Designing a minibinder for a GON domain-containing protein

Target sequence: MGLRYDSYCGLNCGACPVGMANEAGDADVLKELAERWGMDVRELECAGCKSPVTAVFCSECRIRSCARERGLEFCFQCAEYPCDRLVSFSDDDAPHHSVVLKNLSRIREAGLRKWLQEQSERWSCEVCGRRFGWYSETCPGCGSVLYNSVLEERDLES

Starting binder sequence: SRAYLFLLFNVYARMQAISPADREYMDRELQEMMREANRMRERLRREGYSEEEGERIVSEWMEPILKEMAKEVKEMQRRHVEEREQQQ

A model of the two together, with the target as the first chain:
């Protein structure tokens, strides 16, 4: 199953643990998450925020539904951007949300294709090139320390 | 809708970047919350609440708990990062 990486809000679904598991076809990881979270594994099926098949987190996301209702490709196209909902999302104590405004700014400046190229490098291990997600700490292939969302958020805060 | 799912995902995703001991502790706390939520769902069903109304009540109960857990995990993350940097 393919995975679309860009989102309306600036998240990179290619670094999402659920998105990565779906793209890799890793049924064991998805079953473990579903059991832990007390939900049906079908609720974790996801092809990305902008796809018709999304995990329940995305299907119930108010940023997603707002952007879709308005016919937007990205939140920065809205006259109210950056709106209170998006700003609150970026500052809600989830490290991987901390960069959404920065990501949207870069997408607007450089275009989606360039941003996706940058993100592919950003979420690949510098030593061995394996992809990693928001909360990976060490590369499973080489053991290198990874620059994950926790460290990225810390560097944004003064 | 089930706004708590968003909070639940955030807690679980962030737990990947805390110590194994803290992760096991948070796993137990989350499991206990989910068991209590299921007991609430059963009780509400017996009391005649619709599925929709019962789920709303359970969701409203879970949200503040998950917000507090998110704060705990953030502190665990901070400590874990500091410990790893001191060991290098």
């Amino acid at each position: 199953m393919g995975l679309r990486y860009d989102s309306y809000c600036g998240l990179n679904c290619g670094a999402c643990p659920v998105g990565m598991a779906n793209e890799a076809g890793d049924a064991d990881v998805l079953k473990e998450l579903a059991e832990r979270w007390g939900m049906d594994v079908r609720e974790l099926e996801c092809a990305g925020c902008k796809s018709p098949v999304t995990a329940v987190f995305c299907s119930e996301c108010r940023i997603r539904s707002c952007a879709r209702e308005r016919g937007l490709e990205f939140c920065f196209q809205c006259a109210e951007y950056p709106c209170d909902r998006l700003v609150s999302f970026s500052d809600d104590d989830a490290p991987h949300h901390s960069v959404v405004l920065k990501n949207l700014s870069r997408i607007r400046e450089a275009g989606l294709r360039k941003w996706l190229q940058e993100q592919s490098e950003r979420w690949s291990c510098e030593v061995c090139g394996r992809r990693f997600g928001w909360y990976s700490e060490t590369c499973p292939g080489c053991g290198s320390v990874l620059y994950n969302s926790v460290l990225e958020e810390r560097d944004l805060e003064s | 809708s089930r706004a708590y799912l968003f909070l639940l995902f955030n807690v679980y995703a962030r737990m990947q970047a805390i110590s194994p001991a803290d992760r096991e502790y948070m796993d137990r706390e989350l499991q206990e919350m989910m068991r209590e939520a299921n007991r609430m769902r059963e009780r509400l069903r017996r009391e005649g609440y619709s599925e929709e109304e019962g789920e709303r009540i359970v969701s409203e109960w879970m949200e503040p708990i998950l917000k507090e857990m998110a704060k705990e995990v953030k502190e665990m993350q901070r400590r874990h990062v500091e410990e790893r940097e001191q060991q290098q």

All structures here are computed, and each change in binding reflects how a model rates a variant's predicted interface, with nothing measured.

1. What happens when the binder's Phe6 changes to Met and its His80 to Arg? Phe6, in the first helix, rests against the target's Phe89 and His97, while His80, in the third, hydrogen-bonds to the target's Glu137. Prediction: Predicted binding is stronger, and this mutant becomes the baseline. Met6 lies against the target's Phe57 instead, and Arg80 both presses against Glu137 and forms a salt bridge with it. Pairing a positive side chain with an acid plausibly helps, but the two substitutions arrive together, so neither can take the credit alone.

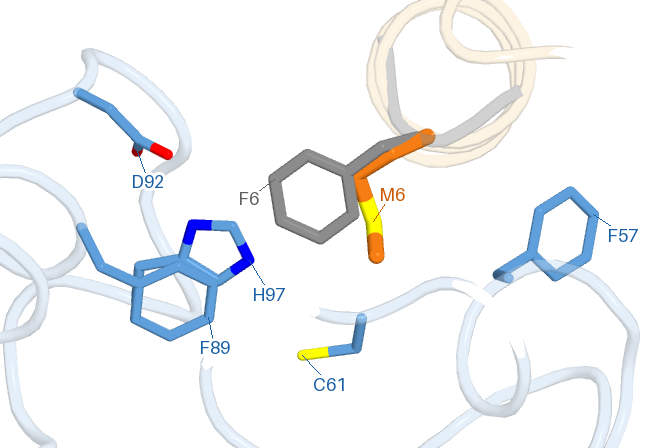
Phe6 to Met near the target's Phe57, Phe89 and His97, with the old side chain gray, the new one orange and target residues blue. Here and below, any dashes link polar atoms that lie close in one sampled model; the discussion ignores those that don't recur across predictions.

2. How does the binder respond to Ala17 to Ser? This alanine, in the loop after the first helix, nestles against the target's Tyr135 and Glu137. Prediction: Predicted affinity decreases sharply. Ser17 hydrogen-bonds to the backbone of Tyr135 but gives up the alanine's packing. The binder's Arg14 also loses the target's Ala94, and its Lys74 loses contacts with the target's Asp93 and Glu153. A plain methyl group seems to seat this loop better than a polar one.

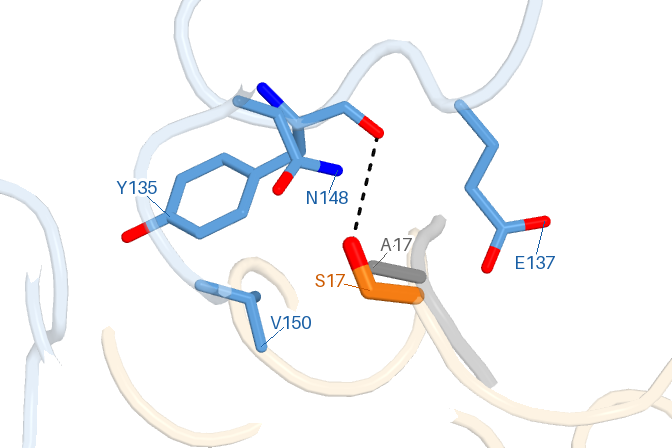
Ala17 to Ser, with the target's Tyr135, Glu137, Asn148 and Val150.

3. What does Ile18 to Lys do? Binder Ile18 lies in the same loop and only grazes the target's Glu137. Prediction: The substitution is predicted to be very harmful. Lys18 finds no lasting partner on the target. Binder Arg14 gains the target's Asp93 but leaves Tyr135, and binder Arg80 stops packing against Glu137. The isoleucine may support the binder's local shape, although its own contacts do not explain so large an effect.

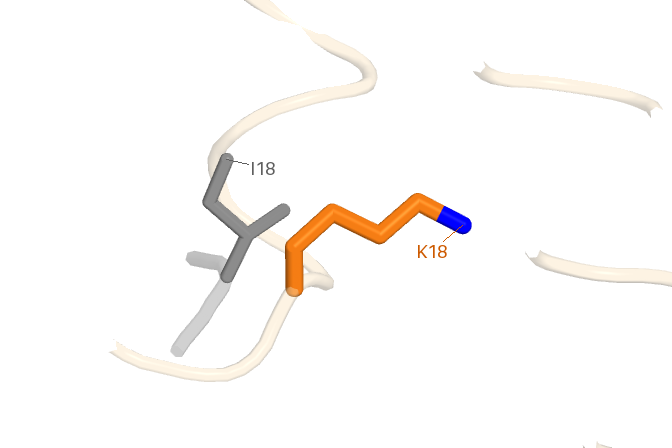
Ile18 to Lys, with no target residue near enough to be drawn.

4. What is the effect of Gln77 to Asn in the binder's third helix, where the glutamine leans on the target's Val150? Prediction: Predicted binding is essentially unchanged, and the baseline keeps Gln77. Asn77 still reaches Val150, so a shorter amide apparently does the same job.

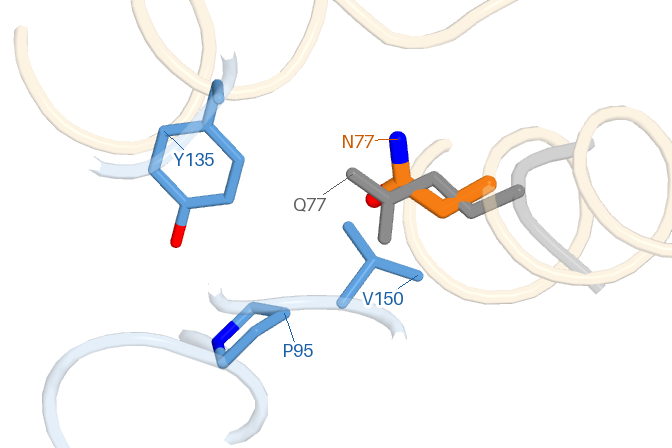
Gln77 to Asn beside the target's Pro95, Tyr135 and Val150.

5. How does Arg80 to Lys fare? The binder's arginine lies along the target's Glu137 and pairs with its charge. Prediction: Predicted binding is much weaker. Lys80 keeps the salt bridge but not the packing. Binder Arg14 moves off the target's Ala94 and Tyr135 and pairs with Glu153, while binder Ala17 also loses Tyr135. Charge alone seems insufficient, and arginine's broad, flat tip may help hold this region in place.

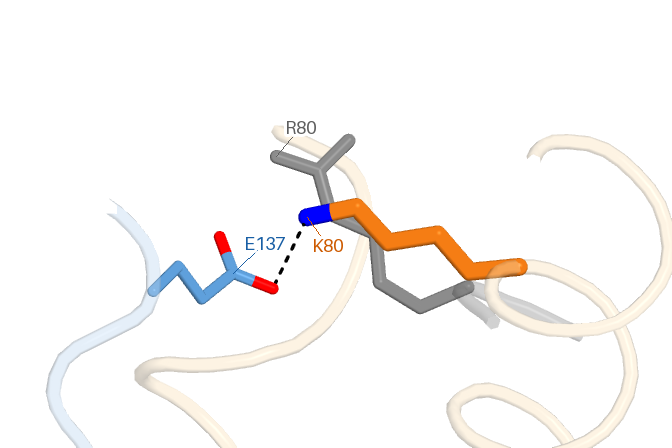
Arg80 to Lys, shown with the target's Glu137.

6. What comes of Ser1 to Arg at the binder's N-terminus, where the serine just brushes the target's Glu60? Prediction: The substitution is predicted to be harmless but brings no gain, so Ser1 stays. Arg1 makes equally faint contact and forms no salt bridge, perhaps because the chain end is too mobile.

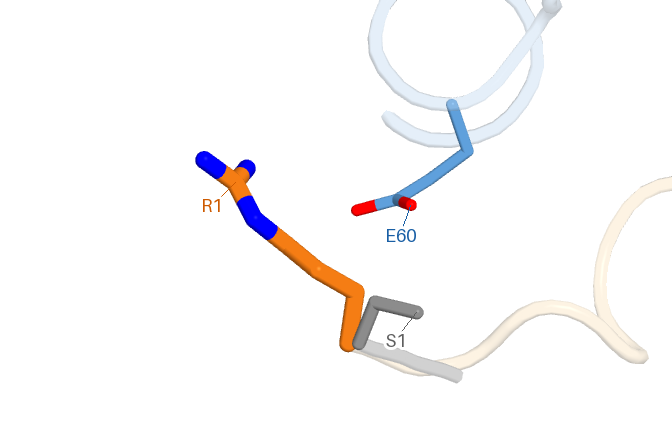
Ser1 to Arg next to the target's Glu60.

7. What follows from Arg14 to Trp in the binder's first helix? The arginine hydrogen-bonds to the backbone of the target's Asp93 and sits against Ala94, Pro95 and Tyr135. Prediction: Predicted affinity decreases. Trp14 touches all four residues and hydrogen-bonds to Tyr135, while the binder's Lys74 takes up a hydrogen bond to the Asp93 backbone. These contacts offer no clear cause for the decline, though a large, rigid ring may fit the site awkwardly.

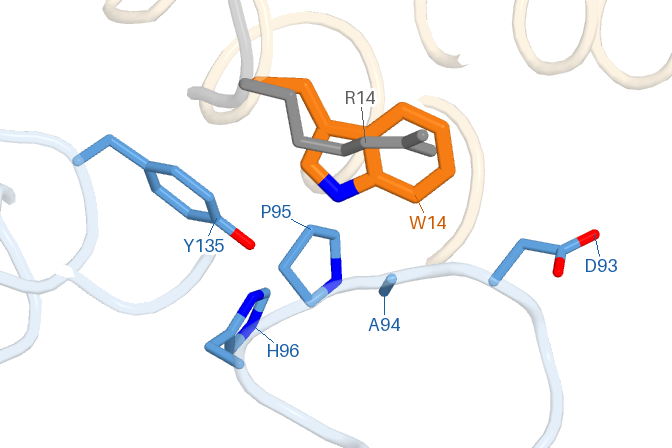
Arg14 to Trp among the target's Asp93, Ala94, Pro95, His96 and Tyr135.

8. What if the binder carries both Arg2 to Tyr and Met34 to Trp? Arg2, ahead of the first helix, has a salt bridge with the target's Glu43 and a backbone hydrogen bond to Glu60. Met34, in the second helix, scarcely reaches the target's Trp37. Prediction: Together they are predicted to diminish binding greatly. Tyr2 trades the polar links for packing against the target's Glu60 and Cys61, and Trp34 meets Trp37 and Gly38. Farther away, binder residues Arg14, Lys74 and Arg84 all lose contacts. The added bulk may shift the whole binder, but either substitution could be responsible.

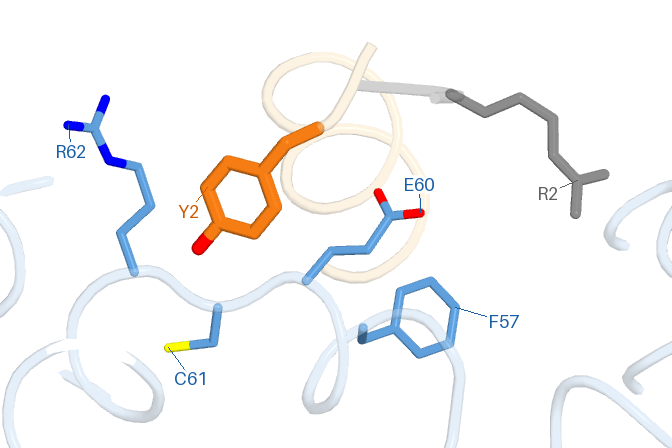
Arg2 to Tyr, with the old binder laid onto the new pose, near the target's Phe57, Glu60, Cys61 and Arg62.

9. What does Phe9 to Leu mean for binding? From the binder's first helix, the phenylalanine sits among the target's Trp37, Phe57 and Trp134. Prediction: Predicted affinity decreases steeply. Leu9 keeps Trp37 and Phe57 but no longer reaches Trp134, and the binder's Arg14 and Ala17 both come away from the target's Tyr135. Leucine is also hydrophobic, so this aromatic pocket probably needs the reach and flat face of a ring.

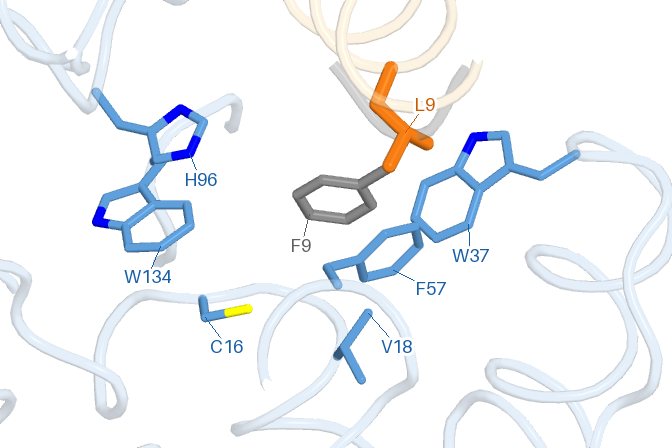
Phe9 to Leu, with the target's Cys16, Val18, Trp37, Phe57, His96 and Trp134.

10. How does Ala17 to His play out, given that the binder's alanine touches the target's Tyr135 and Glu137? Prediction: The mutant's predicted binding is far weaker. His17 keeps both contacts, adds the target's Val150 and hydrogen-bonds to the Tyr135 backbone. However, binder Phe9 loses the target's Trp134, and binder Arg14 loses Ala94 and Tyr135. As with serine, a new local bond comes with losses elsewhere, suggesting that anything larger than alanine nudges the first helix out of position.

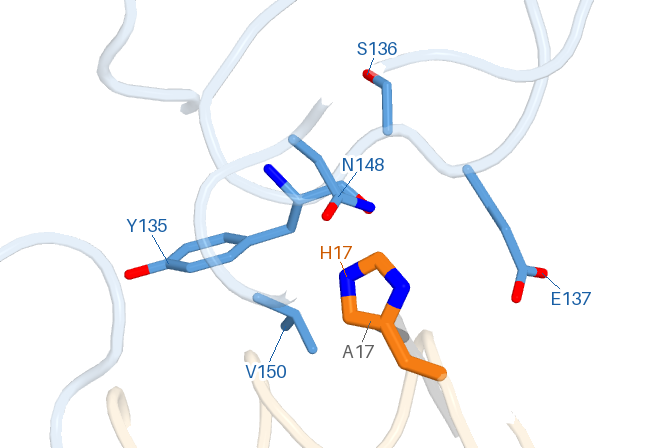
Ala17 to His, with the target's Tyr135, Ser136, Glu137, Asn148 and Val150.

11. What happens with Met6 to Glu, where the binder's methionine rests on the target's Phe57? Prediction: Predicted affinity holds about steady, and Met6 is retained. Glu6 only skims the target's Phe57 and Phe89, so hydrophobic packing here appears dispensable. This hints that Arg80 matters more in the first mutant, though removing Phe6 could also contribute.

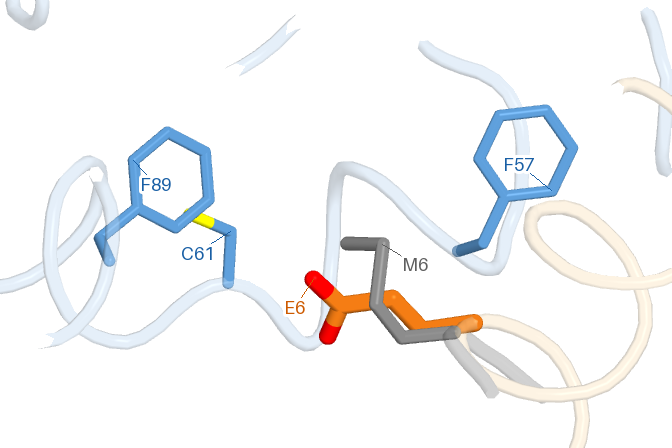
Met6 to Glu near the target's Phe57, Cys61 and Phe89.

12. What is the result of combining Ala17 to Val with Arg80 to Phe? Both binder residues contact the target's Glu137, with Ala17 also touching Tyr135 and Arg80 supplying a salt bridge. Prediction: The pair is predicted to be harmful. Val17 exchanges its partners for the target's Val150, and Phe80 lies against Glu137 with no charge to offer it. Binder Arg14 again slips off the target's Ala94 and Tyr135. Crowding at 17 and the missing salt bridge are both plausible causes, and this mutant cannot separate them.

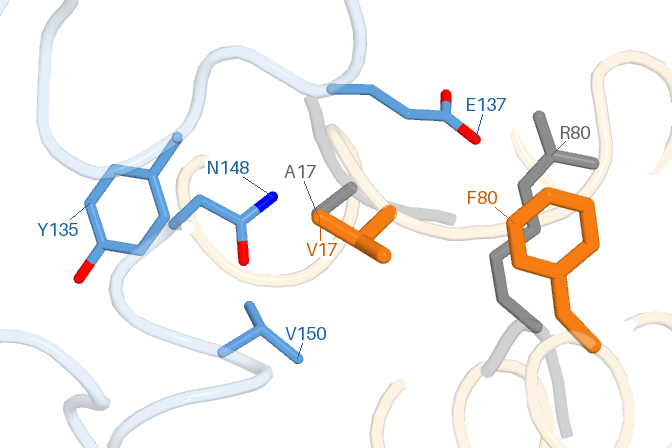
Ala17 to Val and Arg80 to Phe, with the target's Tyr135, Glu137, Asn148 and Val150.

13. What does Tyr12 to Leu bring about? This tyrosine in the binder's first helix lies across the target's Arg36 and Trp37. Prediction: The substitution is predicted to boost binding, and Leu12 joins the baseline. The leucine contacts only Trp37. Binder Ser1 gains a backbone hydrogen bond to the target's Glu60, and binder Arg84 swaps its salt bridge with Glu137 for a hydrogen bond to that residue's backbone. A compact, helix-friendly side chain may settle better against the tryptophan, though the contacts leave the reason uncertain.

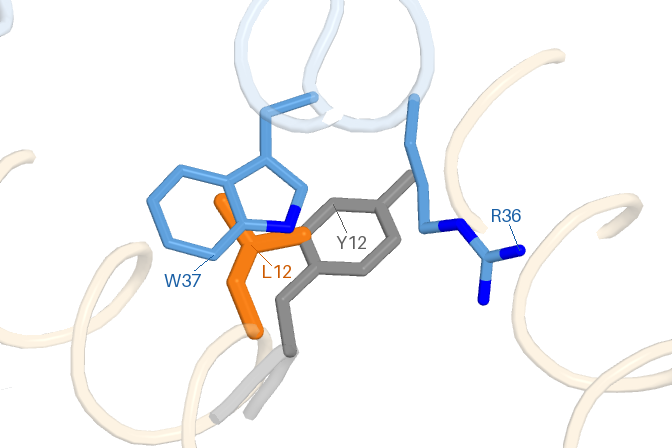
Tyr12 to Leu beside the target's Arg36 and Trp37.

14. How does Gln77 to Leu affect the binder, whose glutamine contacts the target's Val150? Prediction: Predicted binding is weaker, so Gln77 remains. Leu77 touches the target's Pro95 as well as Val150, and binder Lys74 gains a salt bridge with the target's Asp93, while binder Ser1 loses its bond to Glu60. These shifts do not readily explain the result. Since asparagine is tolerated, the position may prefer a polar amide despite its hydrophobic neighbors.

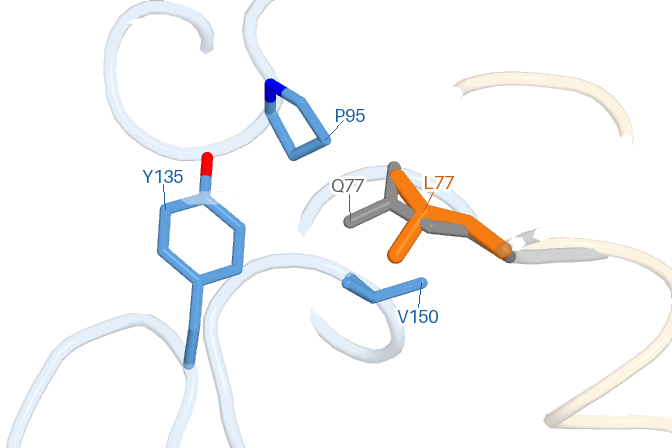
Gln77 to Leu, with the target's Pro95, Tyr135 and Val150.

15. What comes of Arg14 to Met? In the current baseline, the binder's arginine hydrogen-bonds to the backbone of the target's Asp93 and lies against Pro95 and Tyr135. Prediction: Predicted affinity increases, making this mutant the new baseline. Met14 gives up the hydrogen bond but covers Ala94, Pro95 and Tyr135. Binder Lys71 now meets Asp93, and binder Arg84 regains its salt bridge with the target's Glu137. At the N-terminus, Arg2 packs against the target's Glu60 and loses its salt bridge with Glu43, while Ser1 loses its bond to Glu60. A slim, flexible, uncharged chain probably fits the largely nonpolar patch at position 14 better than charged arginine or bulky tryptophan.

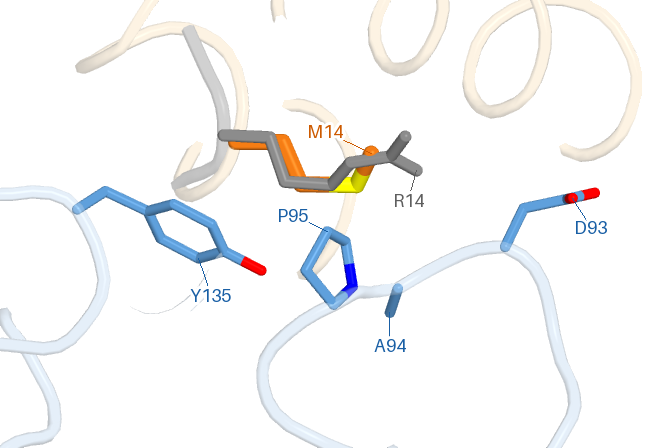
Arg14 to Met among the target's Asp93, Ala94, Pro95 and Tyr135.

The best design overall carries Phe6 to Met, Tyr12 to Leu, Arg14 to Met and His80 to Arg. Its predicted binding is much stronger than that of the starting binder, and its interface is modelled with confidence.

Final binder sequence: SRAYLMLLFNVLAMMQAISPADREYMDRELQEMMREANRMRERLRREGYSEEEGERIVSEWMEPILKEMAKEVKEMQRRRVEEREQQQ

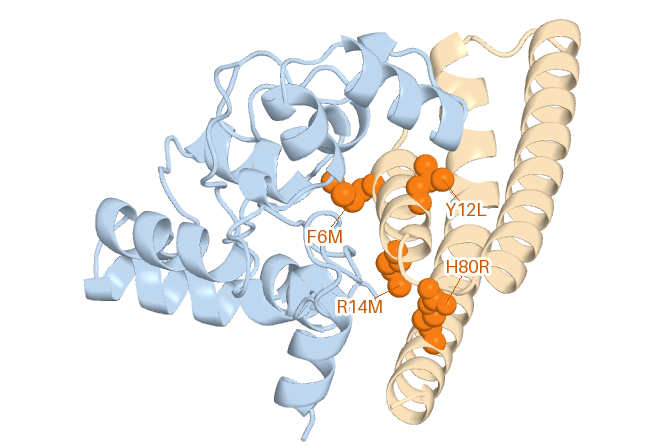
The whole final complex, with the target pale blue, the binder pale orange and the side chains that differ from the start as orange spheres.

What does this target want from a binder? Along the binder's first helix, the predictions favor closely fitted hydrophobic side chains: an aromatic ring at 9 for the pocket formed by the target's Trp37, Phe57 and Trp134, leucine at 12 against Trp37, and methionine at 14 over Ala94, Pro95 and Tyr135. In the following loop, they favor a small alanine at 17 and keeping isoleucine at 18.

On the binder's third helix, the predictions favor arginine at 80, which offers the target's Glu137 both packing and charge, and an amide at 77 beside Val150. In the final model, binder Lys74 also pairs with the target's Glu153 and Glu157, binder Arg84 with Glu137, and binder Glu85 with Arg154, although none of these three is tested by substitution. Binder positions 1 and 6 appear more forgiving.

The predictions argue against shrinking the binder's ring at 9, enlarging 17, placing lysine at 18 or 80, using tryptophan at 14 or leucine at 77, and adding aromatics at 2 and 34 together. An extra local contact is a poor guide on this target, since several mutants gain one while losing others across the interface and are predicted to bind more weakly.